Client: The target is a Knr4/Smi1-like domain-containing protein from Chryseobacterium, possibly a single domain of it.

Its sequence is: MDITILKSYNANKNSLERHRLRNPEGMSLTEIQELEMALNGGNLFPKAFREYLYIGGKYNALGFNTGLGDFKGMDTYYKKKVKARGLRIDRPYLIIDSFEGYICMFIYLDEGDNPTVWFCSIDEDYDSEDGKSIWKVPEPNFSALVDDLVNKALKGLTPW

The starting design, an 82-residue minibinder, is: GPTIEFRDPDGDVVATGDVTELERTEDGFEATATIDFEDVSFDADVAVVGPFVNIIPRDRDARQDAYELLVEYQVTAELVDQ

Computed backbone of the complex, before any changes:
Amino acid sequence: MDITILKSYNANKNSLERHRLRNPEGMSLTEIQELEMALNGGNLFPKAFREYLYIGGKYNALGFNTGLGDFKGMDTYYKKKVKARGLRIDRPYLIIDSFEGYICMFIYLDEGDNPTVWFCSIDEDYDSEDGKSIWKVPEPNFSALVDDLVNKALKGLTPW
Amino acid sequence: GPTIEFRDPDGDVVATGDVTELERTEDGFEATATIDFEDVSFDADVAVVGPFVNIIPRDRDARQDAYELLVEYQVTAELVDQ
């Protein structure tokens, strides 16, 4: 796979073990396609997210909590809780991180190659400071979030 | 009561949980447990769906311990009944 969006992650992937447990371990293209079949009806994920999975989908070294890279279980869990809370997300979306347990991160699957990243709270006690259940991650898009996490990993800083 | 074993990818138990509330599901379970990890003990909500594990400590001071288990150790979690 040609890496064209997550250039910093790709360039530094062999240096992250300096401050993280180990360097990233990626998924094969076949494993990525299996997830696309299961979670996106066989359509490709956004290119930046495909690159992320290829570089570190099994172990990311960035601080994302993906449970040994089992996106299916995470997606099942959070989508059930989103529905149970009565939240309505009417666009196709993918859960990408179990941020602090009662907050997850997700991307919309209809925003092209480098989507915006969103928080979603599954418990109203964990809503944003201004009372939102869904709000933007501070970084402008997925690659910007990954670039920030790579920089933090290289410097030995906590990812959050 | 039942306990939870948290195992690293090599299969070694790195933490345990004493369950106080439990709901079993087809793909896993949801529980409230007291987790013992290294020199610390903390209460948490635990959810398992297949190999996916979520640990949500009740005390914000235990967030780093939960992060270490989930992200650094990459634990799986299994119930050990009786």
């Amino acid at each position: 796979m040609d890496i064209t969006i997550l250039k910093s992650y790709n360039a530094n992937k062999n240096s992250l073990e300096r401050h993280r447990l180990r360097n990233p371990e990626g998924m094969s293209l076949t494993e990525i396609q299996e997830l696309e079949m299961a979670l996106n009806g066989g359509n490709l994920f956004p290119k930046a997210f495909r690159e992320y999975l290829y570089i570190g989908g099994k172990y990311n070294a960035l601080g994302f909590n993906t449970g040994l890279g089992d996106f299916k279980g995470m997606d099942t869990y959070y989508k059930k809780k989103v529905k149970a809370r009565g939240l309505r997300i009417d666009r196709p979306y993918l859960i990408i991180d179990s941020f602090e347990g009662y907050i997850c991160m997700f991307i919309y699957l209809d925003e092209g190659d480098n989507p915006t990243v969103w928080f979603c709270s599954i418990d109203e006690d964990y809503d944003s400071e201004d009372g939102k259940s869904i709000w933007k991650v501070p970084e402008p898009n997925f690659s910007a979030l990954v670039d920030d996490l790579v920089n933090k990993a290289l410097k030995g800083l906590t990812p959050w | 009561g039942p306990t939870i074993e948290f195992r690293d990818p090599d299969g070694d138990v790195v933490a345990t949980g004493d369950v106080t509330e439990l709901e079993r599901t087809e793909d896993g379970f949801e529980a409230t447990a007291t987790i013992d990890f290294e020199d610390v003990s903390f209460d948490a909500d635990v959810a398992v769906v297949g190999p996916f594990v979520n640990i949500i400590p009740r005390d914000r001071d235990a967030r780093q311990d939960a992060y270490e288990l989930l992200v650094e150790y990459q634990v799986t979690a299994e119930l050990v009944d009786q």

Where does it sit?

Consultant: Against a target helix bearing G73, M74 and Y77, strand residues S98 and Y102, and the surrounding loops. The binder's fourth and fifth strands cover that helix, while its own helix meets the loops. All structures and outcomes here are computed predictions, not measurements.

Client: Is the E30P+A47E+T76G variant predicted to improve on the start?

Consultant: No, it is a large step backward. On the binder's third strand, P30 gives up a salt bridge to target K81. E47 takes over that bridge and still touches target Y77, while G76 loses a faint contact with target L68. Proline and glycine both suit strands poorly, so the sheet may suffer. The start remains the working design.

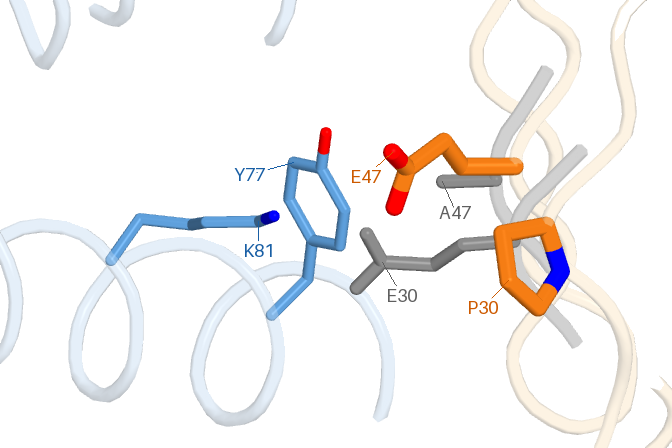
A47E and E30P beside target Y77 and K81, with old side chains gray, new ones orange and target residues blue. Here and below, any dashes link polar atoms that lie close in one sampled model; the description keeps to bonds found in a majority of the models.

Client: How would Q64I+E72K change engagement with the target?

Consultant: It weakens predicted engagement. Both replacements lie in the binder's helix. I64 gains a contact with target W160, and K72, like the glutamate before it, only grazes target L21 and Y59. These contacts do not explain the decline.

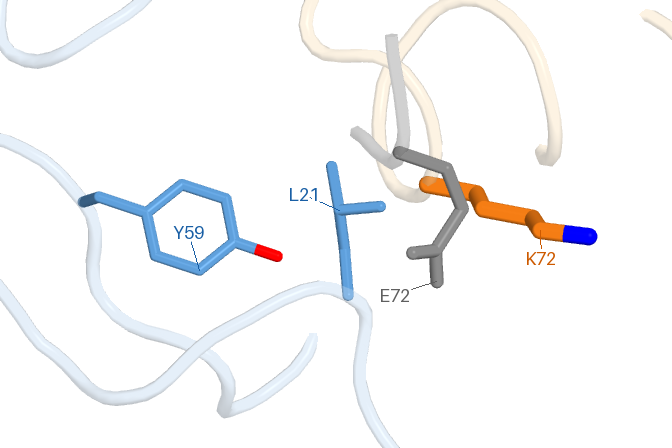
E72K near target L21 and Y59.

Client: Does E30A+N54D+L70K leave affinity intact?

Consultant: No, predicted affinity drops sharply. A30 loses the bridge to target K81. On the fifth strand, D54 keeps hydrogen bonds to target Y78 and S98 but loses the one to the G101 backbone. K70 rests against target N65 as leucine did. Placing new charges within the interface may be costly, though no replacement is isolated.

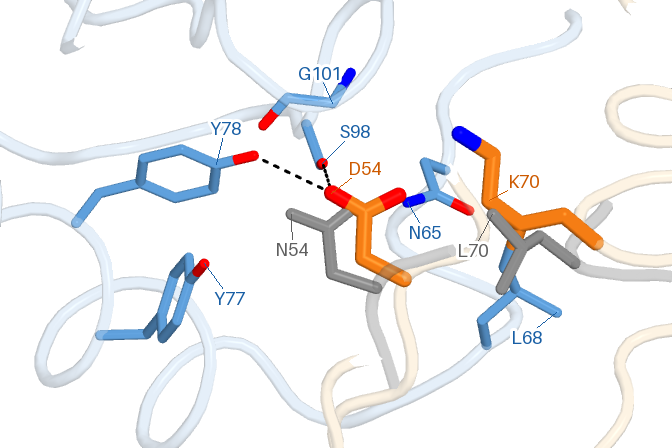
N54D and L70K among target N65, Y78, S98 and G101.

Client: Say what R63S+D65H does to the interaction.

Consultant: It tightens the modelled interaction, and this becomes the working design. Neither new helix residue holds a steady target contact. The salt bridge from R63 to target E100 disappears, but binder R60 takes it over and also meets target Y126. R60 may be the better placed partner.

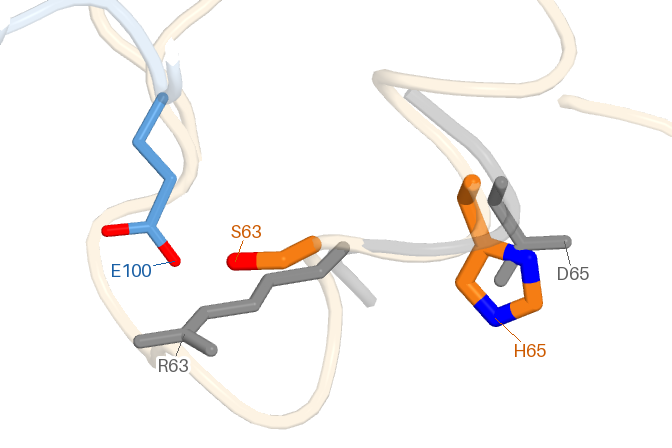
R63S and D65H with target E100.

Client: How would you categorise T32S+A47S+S63R?

Consultant: Affinity-reducing, by prediction. Position 32 stays out of contact, and S47 touches target Y77 as alanine did. The restored R63 reclaims target E100 from binder R60, and binder D45 loses its hydrogen bond to target Y102. That fits a preference for the R60 arrangement, without proving it.

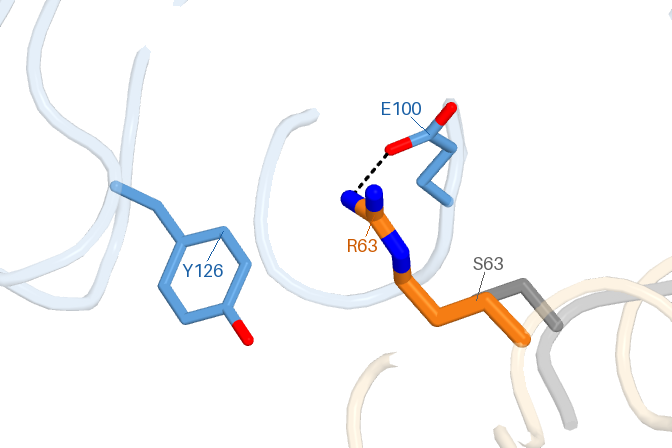
S63R with target E100 and Y126.

Client: Is G1M+P51N+N54A expected to beat the working design?

Consultant: Yes, it is an improvement, and all three replacements carry forward. M1 makes no lasting contact. Loop residue N51 keeps proline's contact with target D70, adds G67, and hydrogen-bonds to D70 through its backbone, plausibly using the amide hydrogen that proline lacks. A54 trades hydrogen bonds with target Y77, Y78, S98 and G101 for simple packing against Y77, so that polar network appears dispensable. Elsewhere, binder D10 gains a salt bridge to target R22.

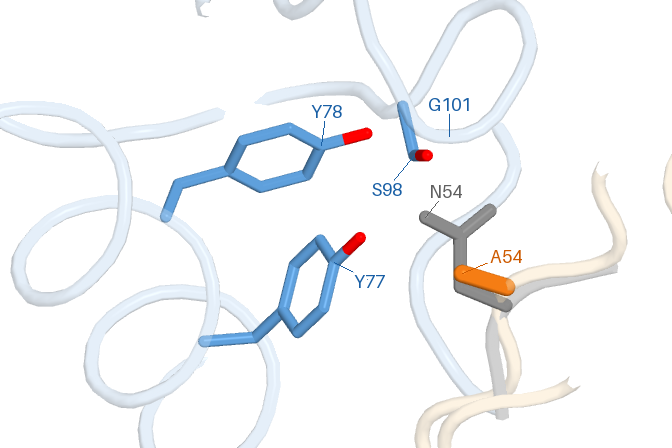
N54A among target Y77, Y78, S98 and G101.

Client: What happens to engagement with A47L+V49Q?

Consultant: It weakens greatly in the prediction. On the fourth strand, L47 reaches target Y102 as well as Y77. Q49 keeps target G73 and Y77 but loses valine's contact with T76, and binder F52 and A54 also lose contacts with that helix. Longer side chains may keep the sheet from lying close.

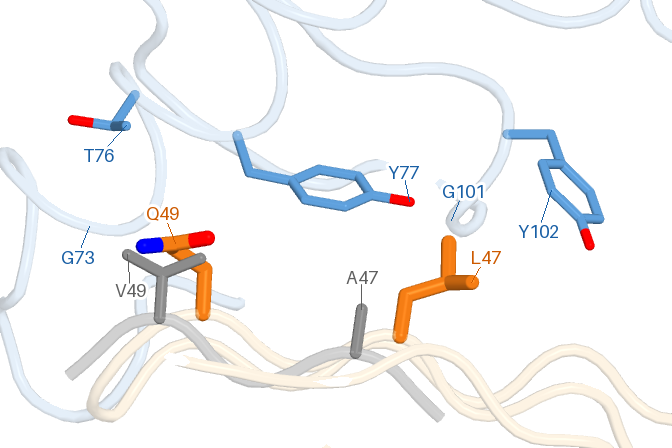
V49Q and A47L against target G73, T76, Y77 and Y102.

Client: Does A54F+Y67H+Q74N leave affinity where it is?

Consultant: No, computed affinity falls steeply. F54 touches target G101 in addition to Y77. H67 meets target W160 but loses tyrosine's hydrogen bond to the P159 backbone, and the shorter N74 loses glutamine's bond to the backbone of target F64. Crowding at 54 or the missing bonds could be responsible.

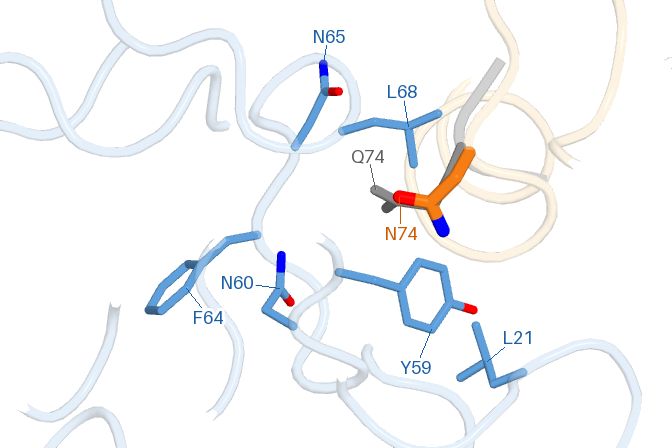
Q74N near target Y59, F64 and L68.

Client: Tell me what D10T+S63A+Y67W does to the interaction.

Consultant: It loosens the predicted interaction. T10 cannot keep the salt bridge to target R22, and A63, like serine, has no steady partner. W67 lies against target P159 and W160 but lacks tyrosine's bond to the P159 backbone. The larger ring apparently does not repay the lost polar contacts.

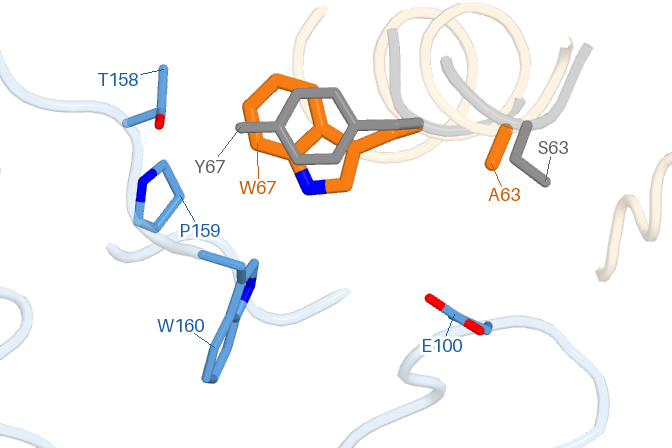
Y67W and S63A with target E100, P159 and W160.

Client: Is F52I+I55L+Y67L affinity-enhancing, reducing or neutral?

Consultant: Strongly affinity-reducing, as modelled. F52 spans target G73, M74, Y77, Y78 and S98, whereas I52 keeps G73 and M74 and otherwise meets T66 and D70. L55 loses a marginal touch on target G101, and L67 swaps the bond to target P159 for contacts with E100 and W160. Losing the aromatic rings may matter, but their effects cannot be separated.

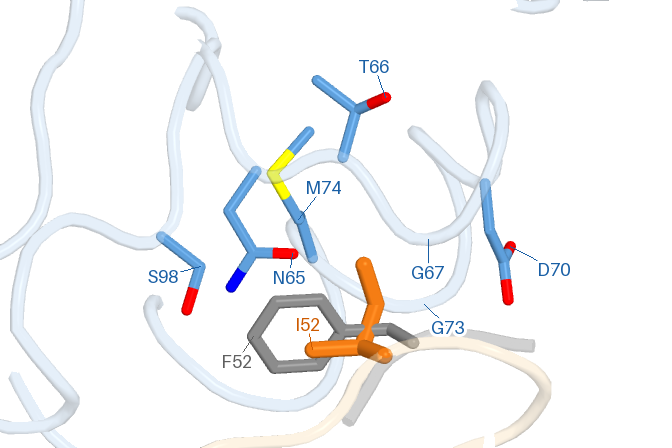
F52I among target T66, D70, G73, M74 and S98.

Client: Is the D8S+A54G variant predicted to be an improvement?

Consultant: No, it is a long step backward. Loop position 8 has no steady target partner with either side chain. G54 loses alanine's contact with target Y77, and further away binder D10 loses its bridge to target R22 and binder Y67 its bond to target P159. Removing the methyl group probably leaves a gap and makes the strand more flexible, although D8S could also disturb the loop that carries D10.

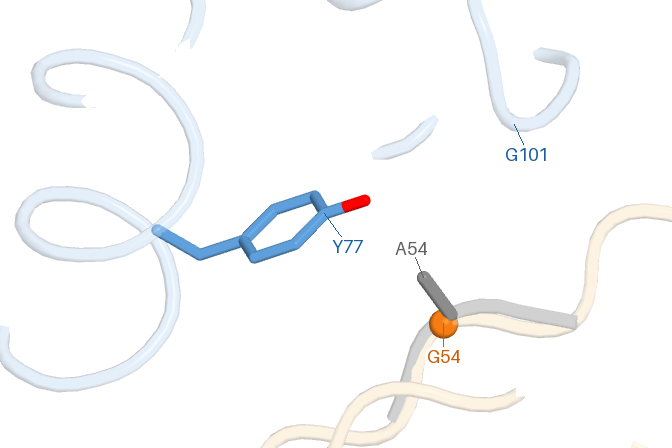
A54G beside target Y77 and G101.

Client: How would N51K+F52L+I56S change engagement?

Consultant: It leaves predicted engagement about the same, and the working design stays. K51 keeps target G67 but loses D70. L52 keeps target M74 and shifts toward the loop at N65, T66 and G67. S56 gives up target G101 but hydrogen-bonds to the Y102 backbone. New bonds from binder D45 and P57 to target Y102 and Y126 may compensate. In this combination, at least, phenylalanine at 52 is replaceable.

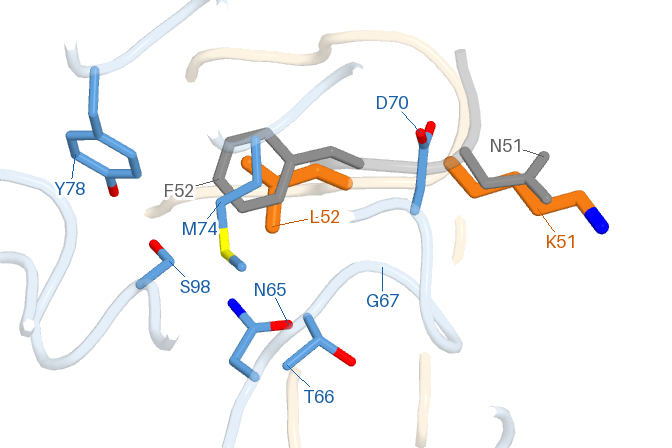
F52L and N51K among target N65, T66, G67, D70 and M74.

Client: Does E21S+F37Y+A47S leave affinity unchanged?

Consultant: No, predicted affinity increases, and this variant becomes the working design. S21, on the second strand, holds no target contact, and Y37, on the third, only brushes target R20. S47 rests against target Y77 like alanine. The gains appear elsewhere, around target E100: binder I55 forms a backbone-to-backbone hydrogen bond with it, and binder A66 and L70 settle against it. The replaced residues' own contacts do not explain that shift. A47S also appears in an earlier variant that fares worse, so it cannot simply take the credit.

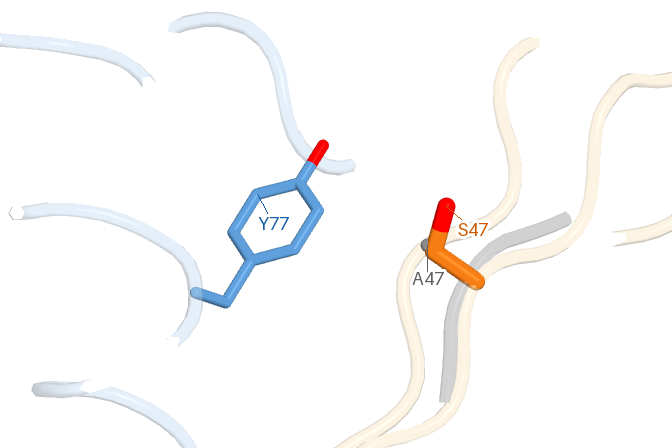
A47S beside target Y77.

Client: What does D10S+N51I+S63T do to the interaction?

Consultant: It loosens the modelled interaction considerably. S10 loses the salt bridge to target R22. I51 keeps the backbone bond to target D70 but exchanges G67 for L68, and T63 meets target Y102 where serine only skims E100. Binder P9 also leaves target R22 and Y59, and binder E38 loses its bridge to target R20. The acid at 10 may help hold this whole edge against the target's arginine-bearing loop.

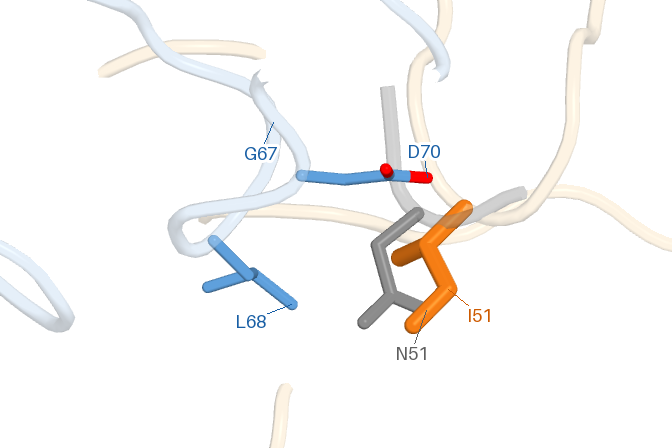
N51I beside target G67, L68 and D70.

Client: Which category fits V49A+A66E+L70F?

Consultant: Affinity-reducing, by a wide predicted margin. A49 reaches only target G73, giving up valine's contacts with T76 and Y77. In the binder's helix, E66 still lies against target E100, now placing one acid beside another. F70 keeps target N65 but leaves E100, and the backbone bond from binder I55 to E100 goes too. Thinner packing on the target helix and a poorer fit around E100 could both contribute.

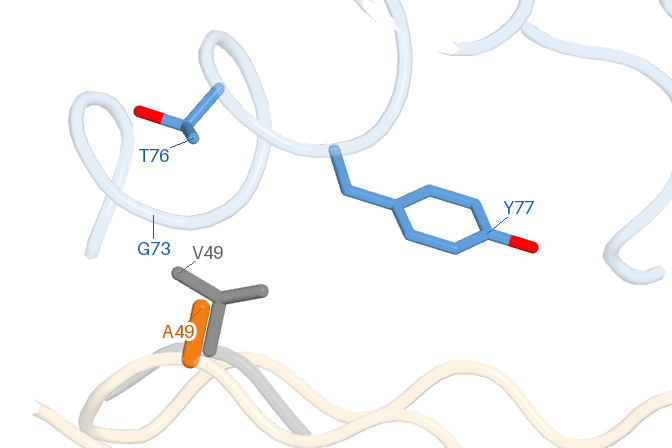
V49A against target G73, T76 and Y77.

Client: Is D10K+E38A+A66D expected to improve on the working design?

Consultant: No, it is a step backward. In the binder's loops, K10 and A38 lose the salt bridges to target R22 and R20 respectively. D66 stays in contact with target E100 but brings a like charge close to it. All three replacements worsen the charge match, which is a plausible cause, though their shares are unknown.

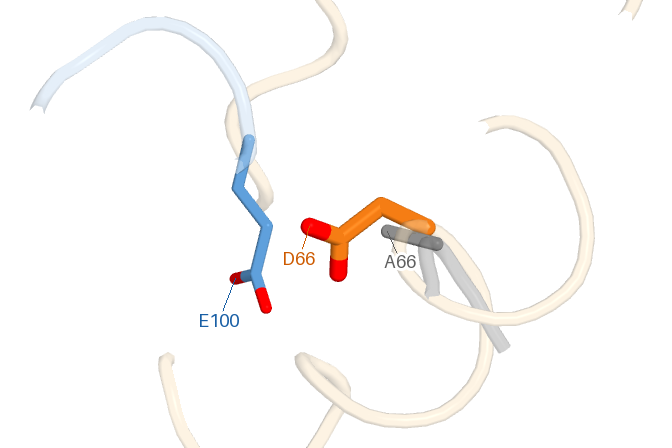
A66D beside target E100.

Client: How would I55K+Y73L affect engagement?

Consultant: It weakens computed engagement greatly. On the fifth strand, K55 loses the backbone bond to target E100 and hardly reaches that residue, despite its opposite charge. Binder Y73 both hydrogen-bonds to target R20 and lies against it, whereas L73 does neither and merely grazes target N65. The bridges from binder D10 and E38 to target R22 and R20 also vanish. The variant seems to disturb two separate parts of the interface.

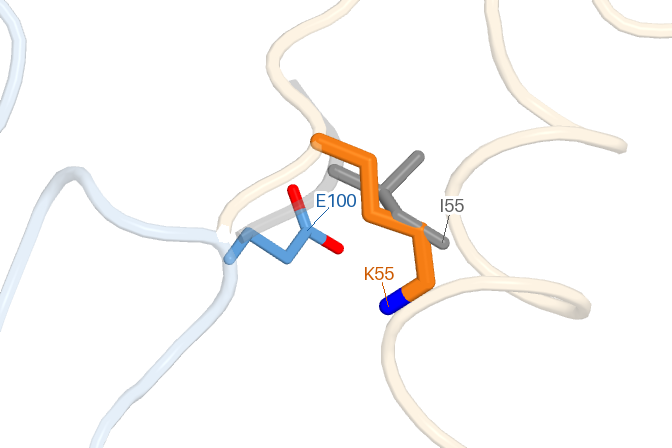
I55K beside target E100.

Client: Which design comes out best overall?

Consultant: The one combining R63S+D65H, G1M+P51N+N54A and E21S+F37Y+A47S. It is predicted to bind far better than the start, and its interface is modelled with confidence.

Its sequence is: MPTIEFRDPDGDVVATGDVTSLERTEDGFEATATIDYEDVSFDADVSVVGNFVAIIPRDRDASQHAYELLVEYQVTAELVDQ

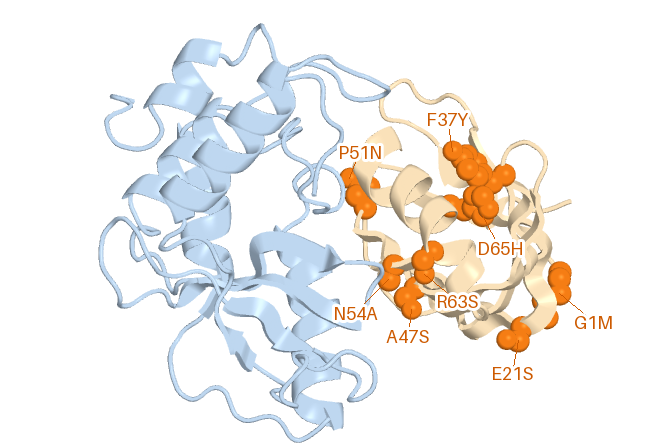
The whole final complex, with the target pale blue, the binder pale orange and side chains that differ from the start as orange spheres.

Client: So what does this target want from a binder?

Consultant: The predictions favor a sheet that lies close against the target helix around Y77. On the binder, that means a small residue at 47, either alanine or serine, with valine at 49 and alanine at 54. Phenylalanine at 52 gives broad coverage, although leucine is tolerated in one combination. Beside this patch, binder N51 offers a backbone bond to target D70, and binder I55 and I56 cover the target stretch from E100 to Y102.

Around that centre, they favor matched polar partners. Binder acids D10, E38 and E72 pair with target R22 and R20, helped by binder Y73. Tyrosine at 67 and glutamine at 74 reach the backbones of target P159 and F64. Near target E100, the preferred binder helix has serine at 63, alanine at 66 and leucine at 70.

They disfavor variants with glycine or a large ring at 54, a longer or shorter side chain at 49, an acid at 66, or no acid at 10. Since every variant combines several replacements, these preferences are inferences. Together they suggest that a close fit and matched charges serve this target better than added bulk.